User: The target is a bacterial protein with a Se/S carrier protein-like domain. Where does my antibody Fv sit on it?

Target: MTDNTAAGQFTYIFAGSVPLNIKIHSMLEAELDFVTLDPAPEWVTRDCAVVVKIKKRDLGRAKKILKNLNISNIEYFA

Starting Fv: VH: EVQLVESGGGLVQPGGSLRLSCAASGFTLSNYSMHWVRQAPGKGLEWVASIRVHDGKIYYADSVKGRFTISADTSKNTAYLQMNSLRAEDTAVYYCARDKHLALAYWGQGTLVTVSS VL: DIQMTQSPSSLSASVGDRVTITCRASQRVDDYDLLAWYQQKPGKAPKLLIYSADNLASGVPSRFSGSRSGTDFTLTISSLQPEDFATYYCQQSDLFSSWTFGQGTKVEIK

A model of the two together, with the target as the first chain:
């Protein structure tokens, strides 16, 4: 069985700091069945060590879960 | 419900090999990281190895690097630990575990590996 | 590679006592607070009690709590119960690297 590496199956979340991304990971993990922390892609700034990775299909749910948090600067990337 | 069942433990001579299996149910292996932790008789816990199943990233404790190989077979929902060049100090109960919240939330019952002449 | 040192290595206590166990990291781990506490009874697998330094795992009684001060992490049992006599381990995870357990603290009945 090959790894499922189909491009575009994931969305990345960046909140400006590693502690915030760990908090986001923990909150989404309570509701979603796939949430990981990944090294930041090169196109994200060198200041951020990690990003949160979710399935694209979960983007709407993730936004709802995170909407009521008082966390500024949440960005969502394809 | 999440269940992890280890198997493959037993008695082996120094220099020998064993393959441990961790059969998972109640979740899709490819969505998670899997871990092996061992405990020598009367001693504490020692992390051995981890695998991020979806992208194959692997980490080992220094004490086992080059001798042990962690792997996963998503079609069987099973993780493995191949142990080669076994030594007496590898004698332990081996647990598999799945993480949640960057901690080891789910554990199997353990399988005993005894390395002795 | 971070080493975790627990203290004490063992203690004796009575039902109802407040028990405190400390785990010290050999160097400052970033501000991630990626430390967990586990309980283990003889012949059983460990059970997660606390994750991320101070978050109670599902189903764990509220008498258990965790805290951090610098490189010192503390597990507190506010009123020890008979089922709490066990060995306790801290564990630090390093993102994308190794996971490290403390050597354990055995809590025994006095």

Advisor: It sits across a helical stretch, target V18 to A30, and the neighbouring loop and strands, including F34, L37, D38, P39, V50 and K53. All structures and binding outcomes here are computed predictions, not measurements. Antibody residues carry HC (heavy chain) or LC (light chain), unlabelled residues are the target's, and numbering runs sequentially along each chain.

User: Should HC L29I/K100R with LC S93Q bind worse than the start?

Advisor: No, it is predicted to bind better and becomes the running best. HC K100 rests against E29, whereas the arginine only grazes E29 and A30. The other edited positions make no lasting contact, and HC Y32 loses its hydrogen bond to the D33 backbone, so the contacts don't explain the gain.

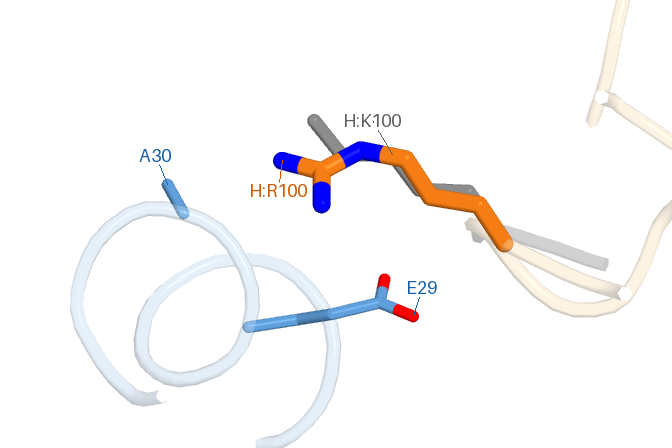
HC K100R near E29 and A30, with the old side chain gray, the new one orange and target residues blue. These views use one predicted model apiece and draw its polar contacts as dashes; only those that persist from model to model count as bonds in the text.

User: Does HC Y32H/G56D improve binding, or is it a liability?

Advisor: It improves predicted binding and is carried forward. HC 32 brushes D33 as either residue, and HC 56 has no steady partner, leaving the cause unclear.

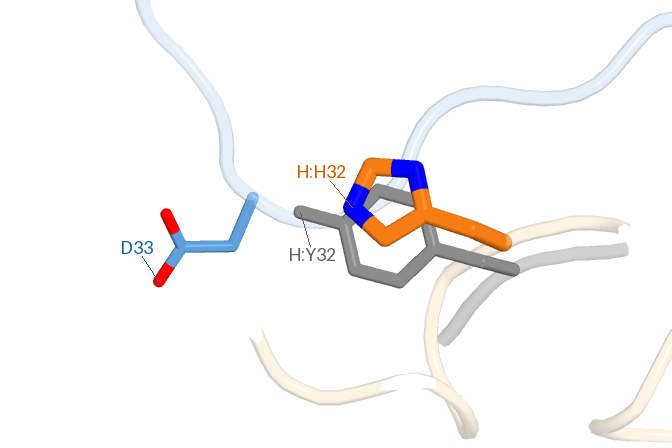
HC Y32H beside target D33.

User: With HC L102M and LC Y32Q/L95Y, would the complex be more or less stable?

Advisor: Far less stable, by prediction. In the running best, HC L102 lies against I22, H25 and L37, LC Y32 against V18 and I22, and LC L95 against V50. The variant has no reliable placement, possibly because this largely hydrophobic surface changes in several places at once.

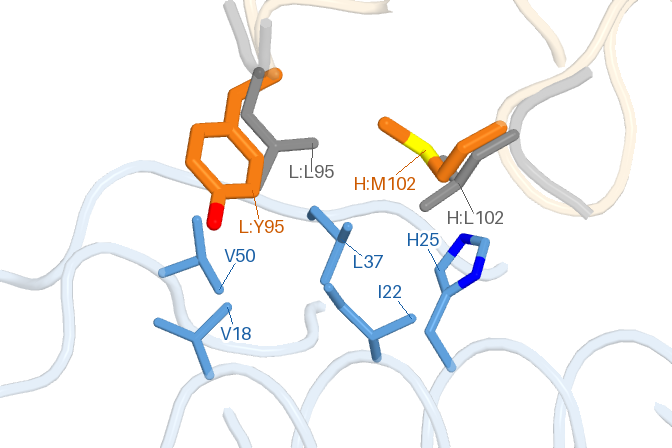
HC L102M and LC L95Y with target V18, I22, H25, L37 and V50.

User: Should HC H101W with LC L95M bind worse than the running best?

Advisor: Yes, it is expected to bind worse. HC H101 hydrogen-bonds to S26 and, through its backbone, to E29; tryptophan merely skims S26. LC 95 keeps its V50 contact, so the bulky tryptophan seems the likelier cause.

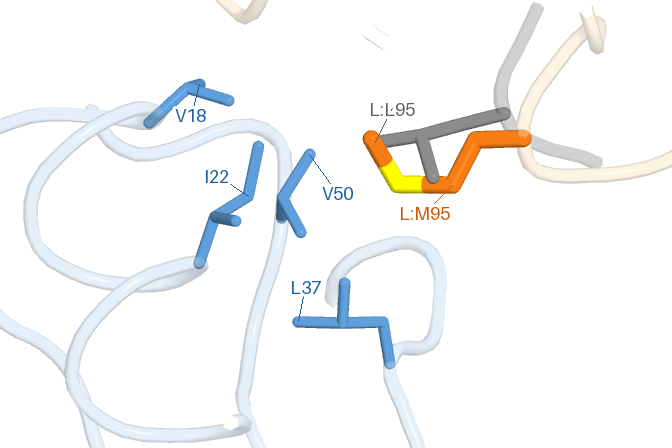
LC L95M with target V18, I22, L37 and V50.

User: Is LC Y32R/F96V a help or a liability?

Advisor: A large predicted liability, with no dependable pose. LC F96 spreads its ring over L37, D38, P39 and V50, a span valine probably cannot cover. Arginine also replaces the tyrosine beside V18 and I22, so the effects can't be separated.

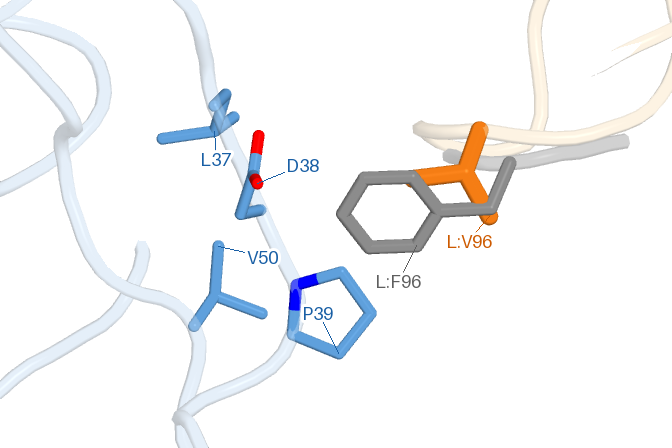
LC F96V with target L37, D38, P39 and V50.

User: Would HC A103G with LC D31G make the complex more or less stable?

Advisor: About equally stable in the prediction, so the running best stands. LC 31 trades contact with P39 for a light touch on V18 and I22. HC 103 has no steady contact either way, while HC H101 gains packing against S26.

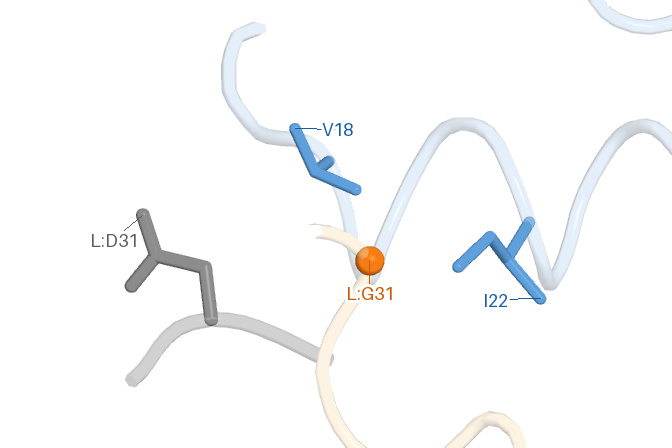
LC D31G near target V18 and I22, with the old binder laid onto the new pose.

User: Should we expect worse binding from LC L95F/F96Y?

Advisor: Yes, far worse predicted binding. LC 95 moves from V50 to I22 and L37, while LC 96 leaves its patch and only grazes H25, T36 and L37. The added ring may crowd its neighbour, or tyrosine's hydroxyl may suit that mostly nonpolar patch poorly.

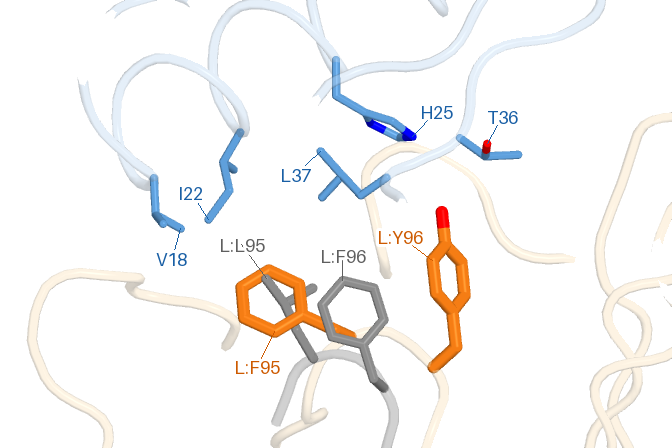
LC L95F/F96Y with target V18, I22, H25, T36 and L37, the old binder laid onto the new pose.

User: Does HC R52N/R100K/L102I help binding or hurt it?

Advisor: It hurts predicted binding badly, and no convincing pose emerges. HC R52 forms a salt bridge with D38 and a hydrogen bond to the L37 backbone, which short, neutral asparagine is unlikely to reproduce. Restoring lysine near E29 and changing the branching at HC 102 may also contribute.

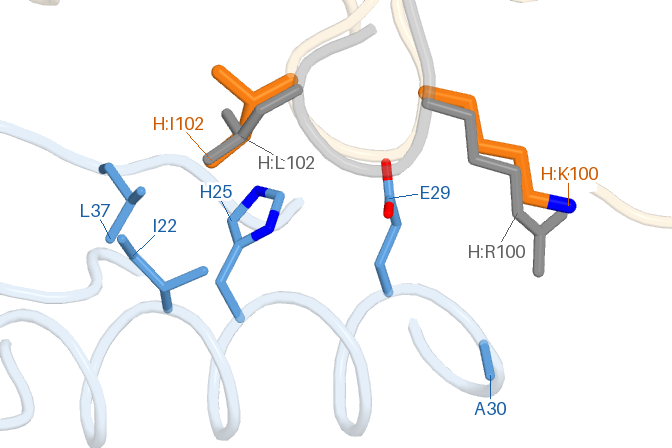
HC R100K/L102I with target I22, H25, E29, A30 and L37.

User: If HC R52Y/H54Y and LC Y32A went in, would stability rise or fall?

Advisor: Modelled stability falls sharply, and the antibody's placement is uncertain. This round removes the charge facing D38, the ring beside V18 and I22, and HC H54, which nestles against F10 and F34 and hydrogen-bonds to K53. No single edit can be blamed.

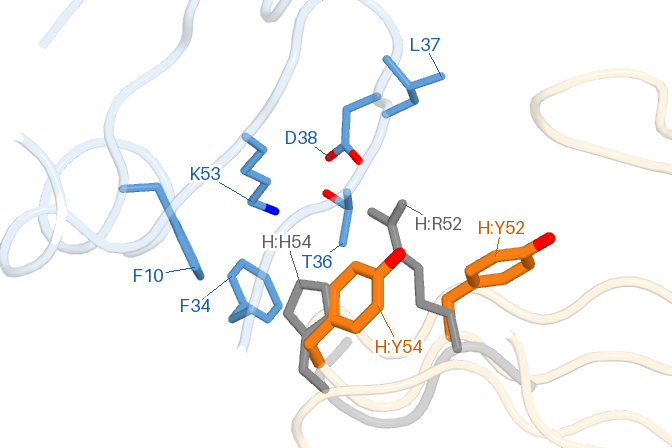
HC R52Y/H54Y with target F10, F34, T36, L37, D38 and K53.

User: Should LC Y32R/F96I bind worse than the running best?

Advisor: Yes, it is predicted to bind worse. LC 32 lets go of V18 and I22, and LC 96 retains only P39. Isoleucine is hydrophobic but seems unable to match a flat ring's reach.

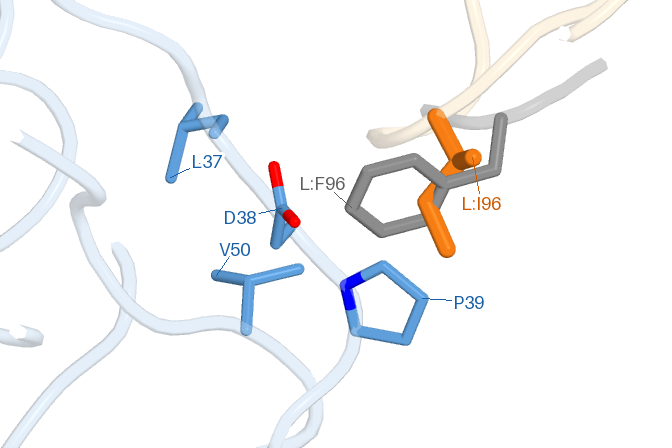
LC F96I with target L37, D38, P39 and V50.

User: Is HC D55W with LC L34M an improvement or a liability?

Advisor: A severe liability for computed binding. Beforehand, HC D55 just brushes K53 and LC L34 leans on I22. Tryptophan may be too large here, but without a trustworthy pose that remains a guess.

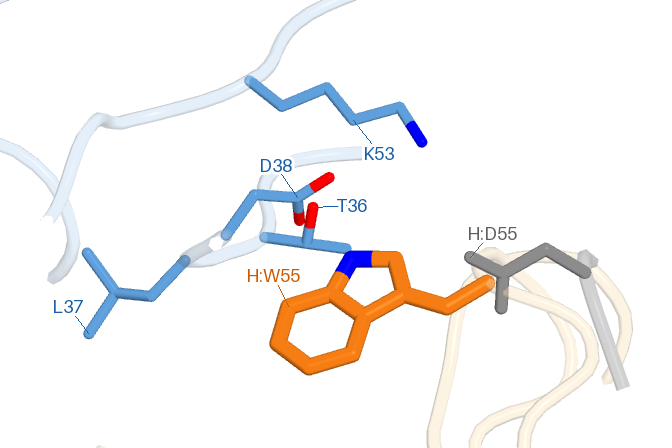
HC D55W near target T36, L37, D38 and K53, with the variant laid onto the earlier design's pose.

User: Would LC Y32L/D94R leave the complex more or less stable?

Advisor: More stable, as modelled, and it becomes the running best. Neither new side chain holds a steady contact: the tyrosine's packing on V18 and I22 disappears, as does the hydrogen bond from HC H101 to S26. The contacts offer no reason for the gain.

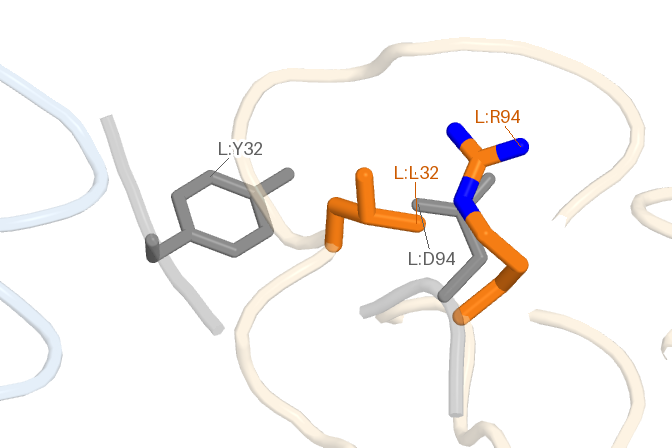
LC Y32L/D94R, with the old binder laid onto the new pose and no target residue close enough to draw.

User: Should HC R52Y with LC L34Y/F96R bind worse?

Advisor: Yes, far worse by prediction. HC 52 loses its hold on T36, L37 and D38. LC R96 forms a salt bridge with D38 in place of the ring's broad packing, LC 34 stays on I22, and LC L95 gains P39. The new charge pair apparently cannot repay the losses.

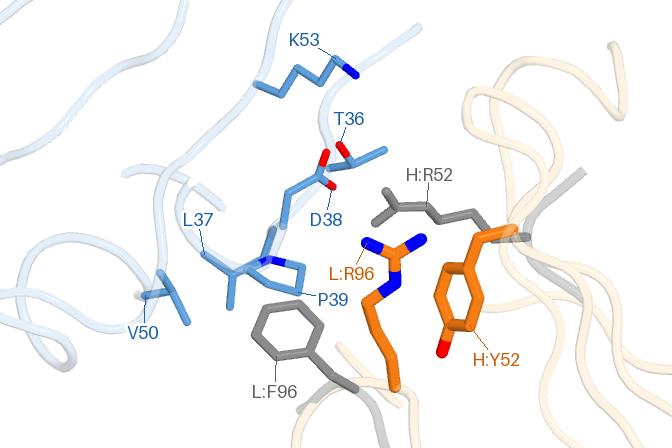
LC F96R and HC R52Y with target T36, L37, D38, P39, V50 and K53.

User: Does HC R52N/H54A with LC D31I improve binding or impair it?

Advisor: It greatly impairs predicted binding, and the pose shifts. HC N52 only skims F34 and T36, while HC A54 keeps F34 but loses the K53 hydrogen bond. LC 31 still meets V18, which points toward the lost HC polar contacts as the cause.

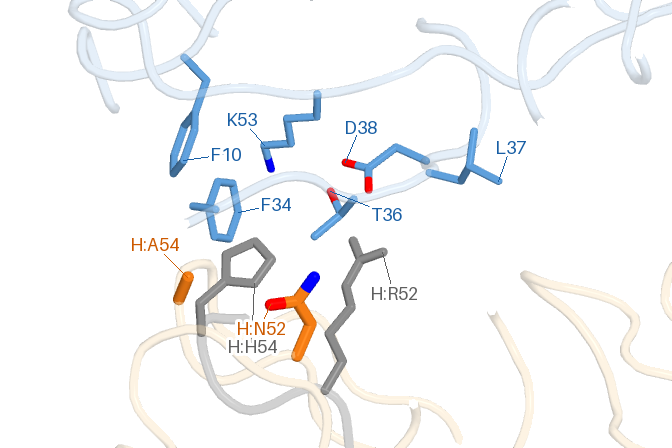
HC R52N/H54A with target F10, F34, T36, L37, D38 and K53.

User: With HC H54M and LC F96Y, is the complex more or less stable?

Advisor: It is computed to be less stable. Methionine lies against F10, F34 and K55 but gives up the K53 hydrogen bond, and tyrosine holds only P39. HC R52 gains F34 but loses its bond to the L37 backbone, and HC N31 leaves F34. Either edit could be responsible.

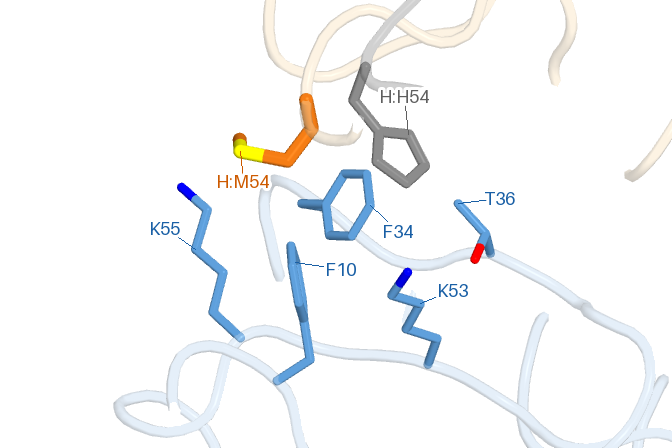
HC H54M with target F10, F34, T36, K53 and K55.

User: Should LC D33N/L34Y bind worse than the running best?

Advisor: No, it is expected to bind better, and both edits stay. Tyrosine meets I22 as leucine does, and LC 33 has no steady partner. HC R100 settles onto E29, while HC R52 loses packing on T36 and HC L102 on H25 and L37. A broader ring over I22 may help, as may removing a negative charge.

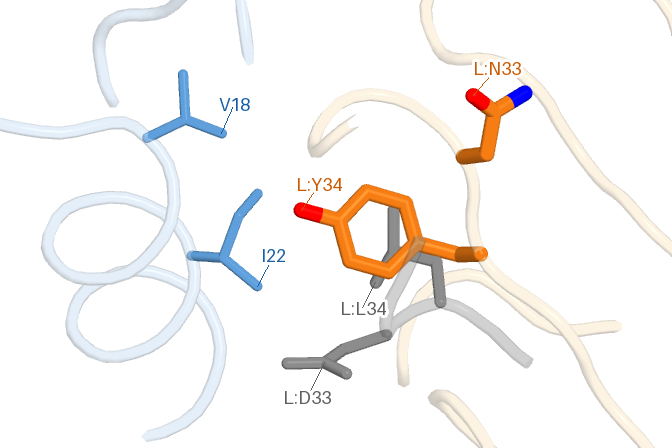
LC D33N/L34Y with target V18 and I22.

User: Which design is best overall, and what does this target want?

Advisor: The best carries HC L29I/Y32H/G56D/K100R and LC Y32L/D33N/L34Y/S93Q/D94R. It is predicted to bind far better than the start, with a confidently modelled interface.

Final Fv: VH: EVQLVESGGGLVQPGGSLRLSCAASGFTISNHSMHWVRQAPGKGLEWVASIRVHDDKIYYADSVKGRFTISADTSKNTAYLQMNSLRAEDTAVYYCARDRHLALAYWGQGTLVTVSS VL: DIQMTQSPSSLSASVGDRVTITCRASQRVDDLNYLAWYQQKPGKAPKLLIYSADNLASGVPSRFSGSRSGTDFTLTISSLQPEDFATYYCQQQRLFSSWTFGQGTKVEIK

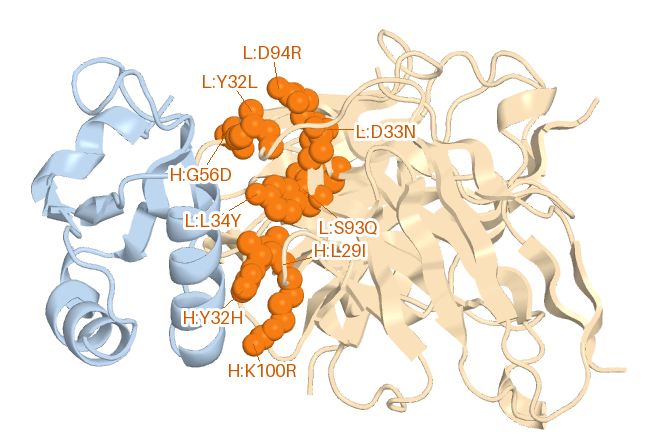
The final complex, target pale blue and binder pale orange, with side chains that differ from the start as orange spheres.

On the strands, the predictions favor arginine at HC 52, pairing with D38 and hydrogen-bonding to T36 and the L37 backbone; histidine at HC 54, combining packing on F10 and F34 with a bond to K53; and phenylalanine at LC 96, covering L37, D38, P39 and V50.

Along the helical stretch, they favor nonpolar surface, with HC L102 and LC Y34 on I22 and LC L32 reaching V18 in the final model. HC R100 and the HC H101 backbone engage E29.

They argue against replacing HC R52, HC H54 or LC F96, even with tyrosine, and against tryptophan at HC 55 or HC 101. Every round combines edits, so these preferences are inferences, but the predicted gains all come from keeping that core and editing around it.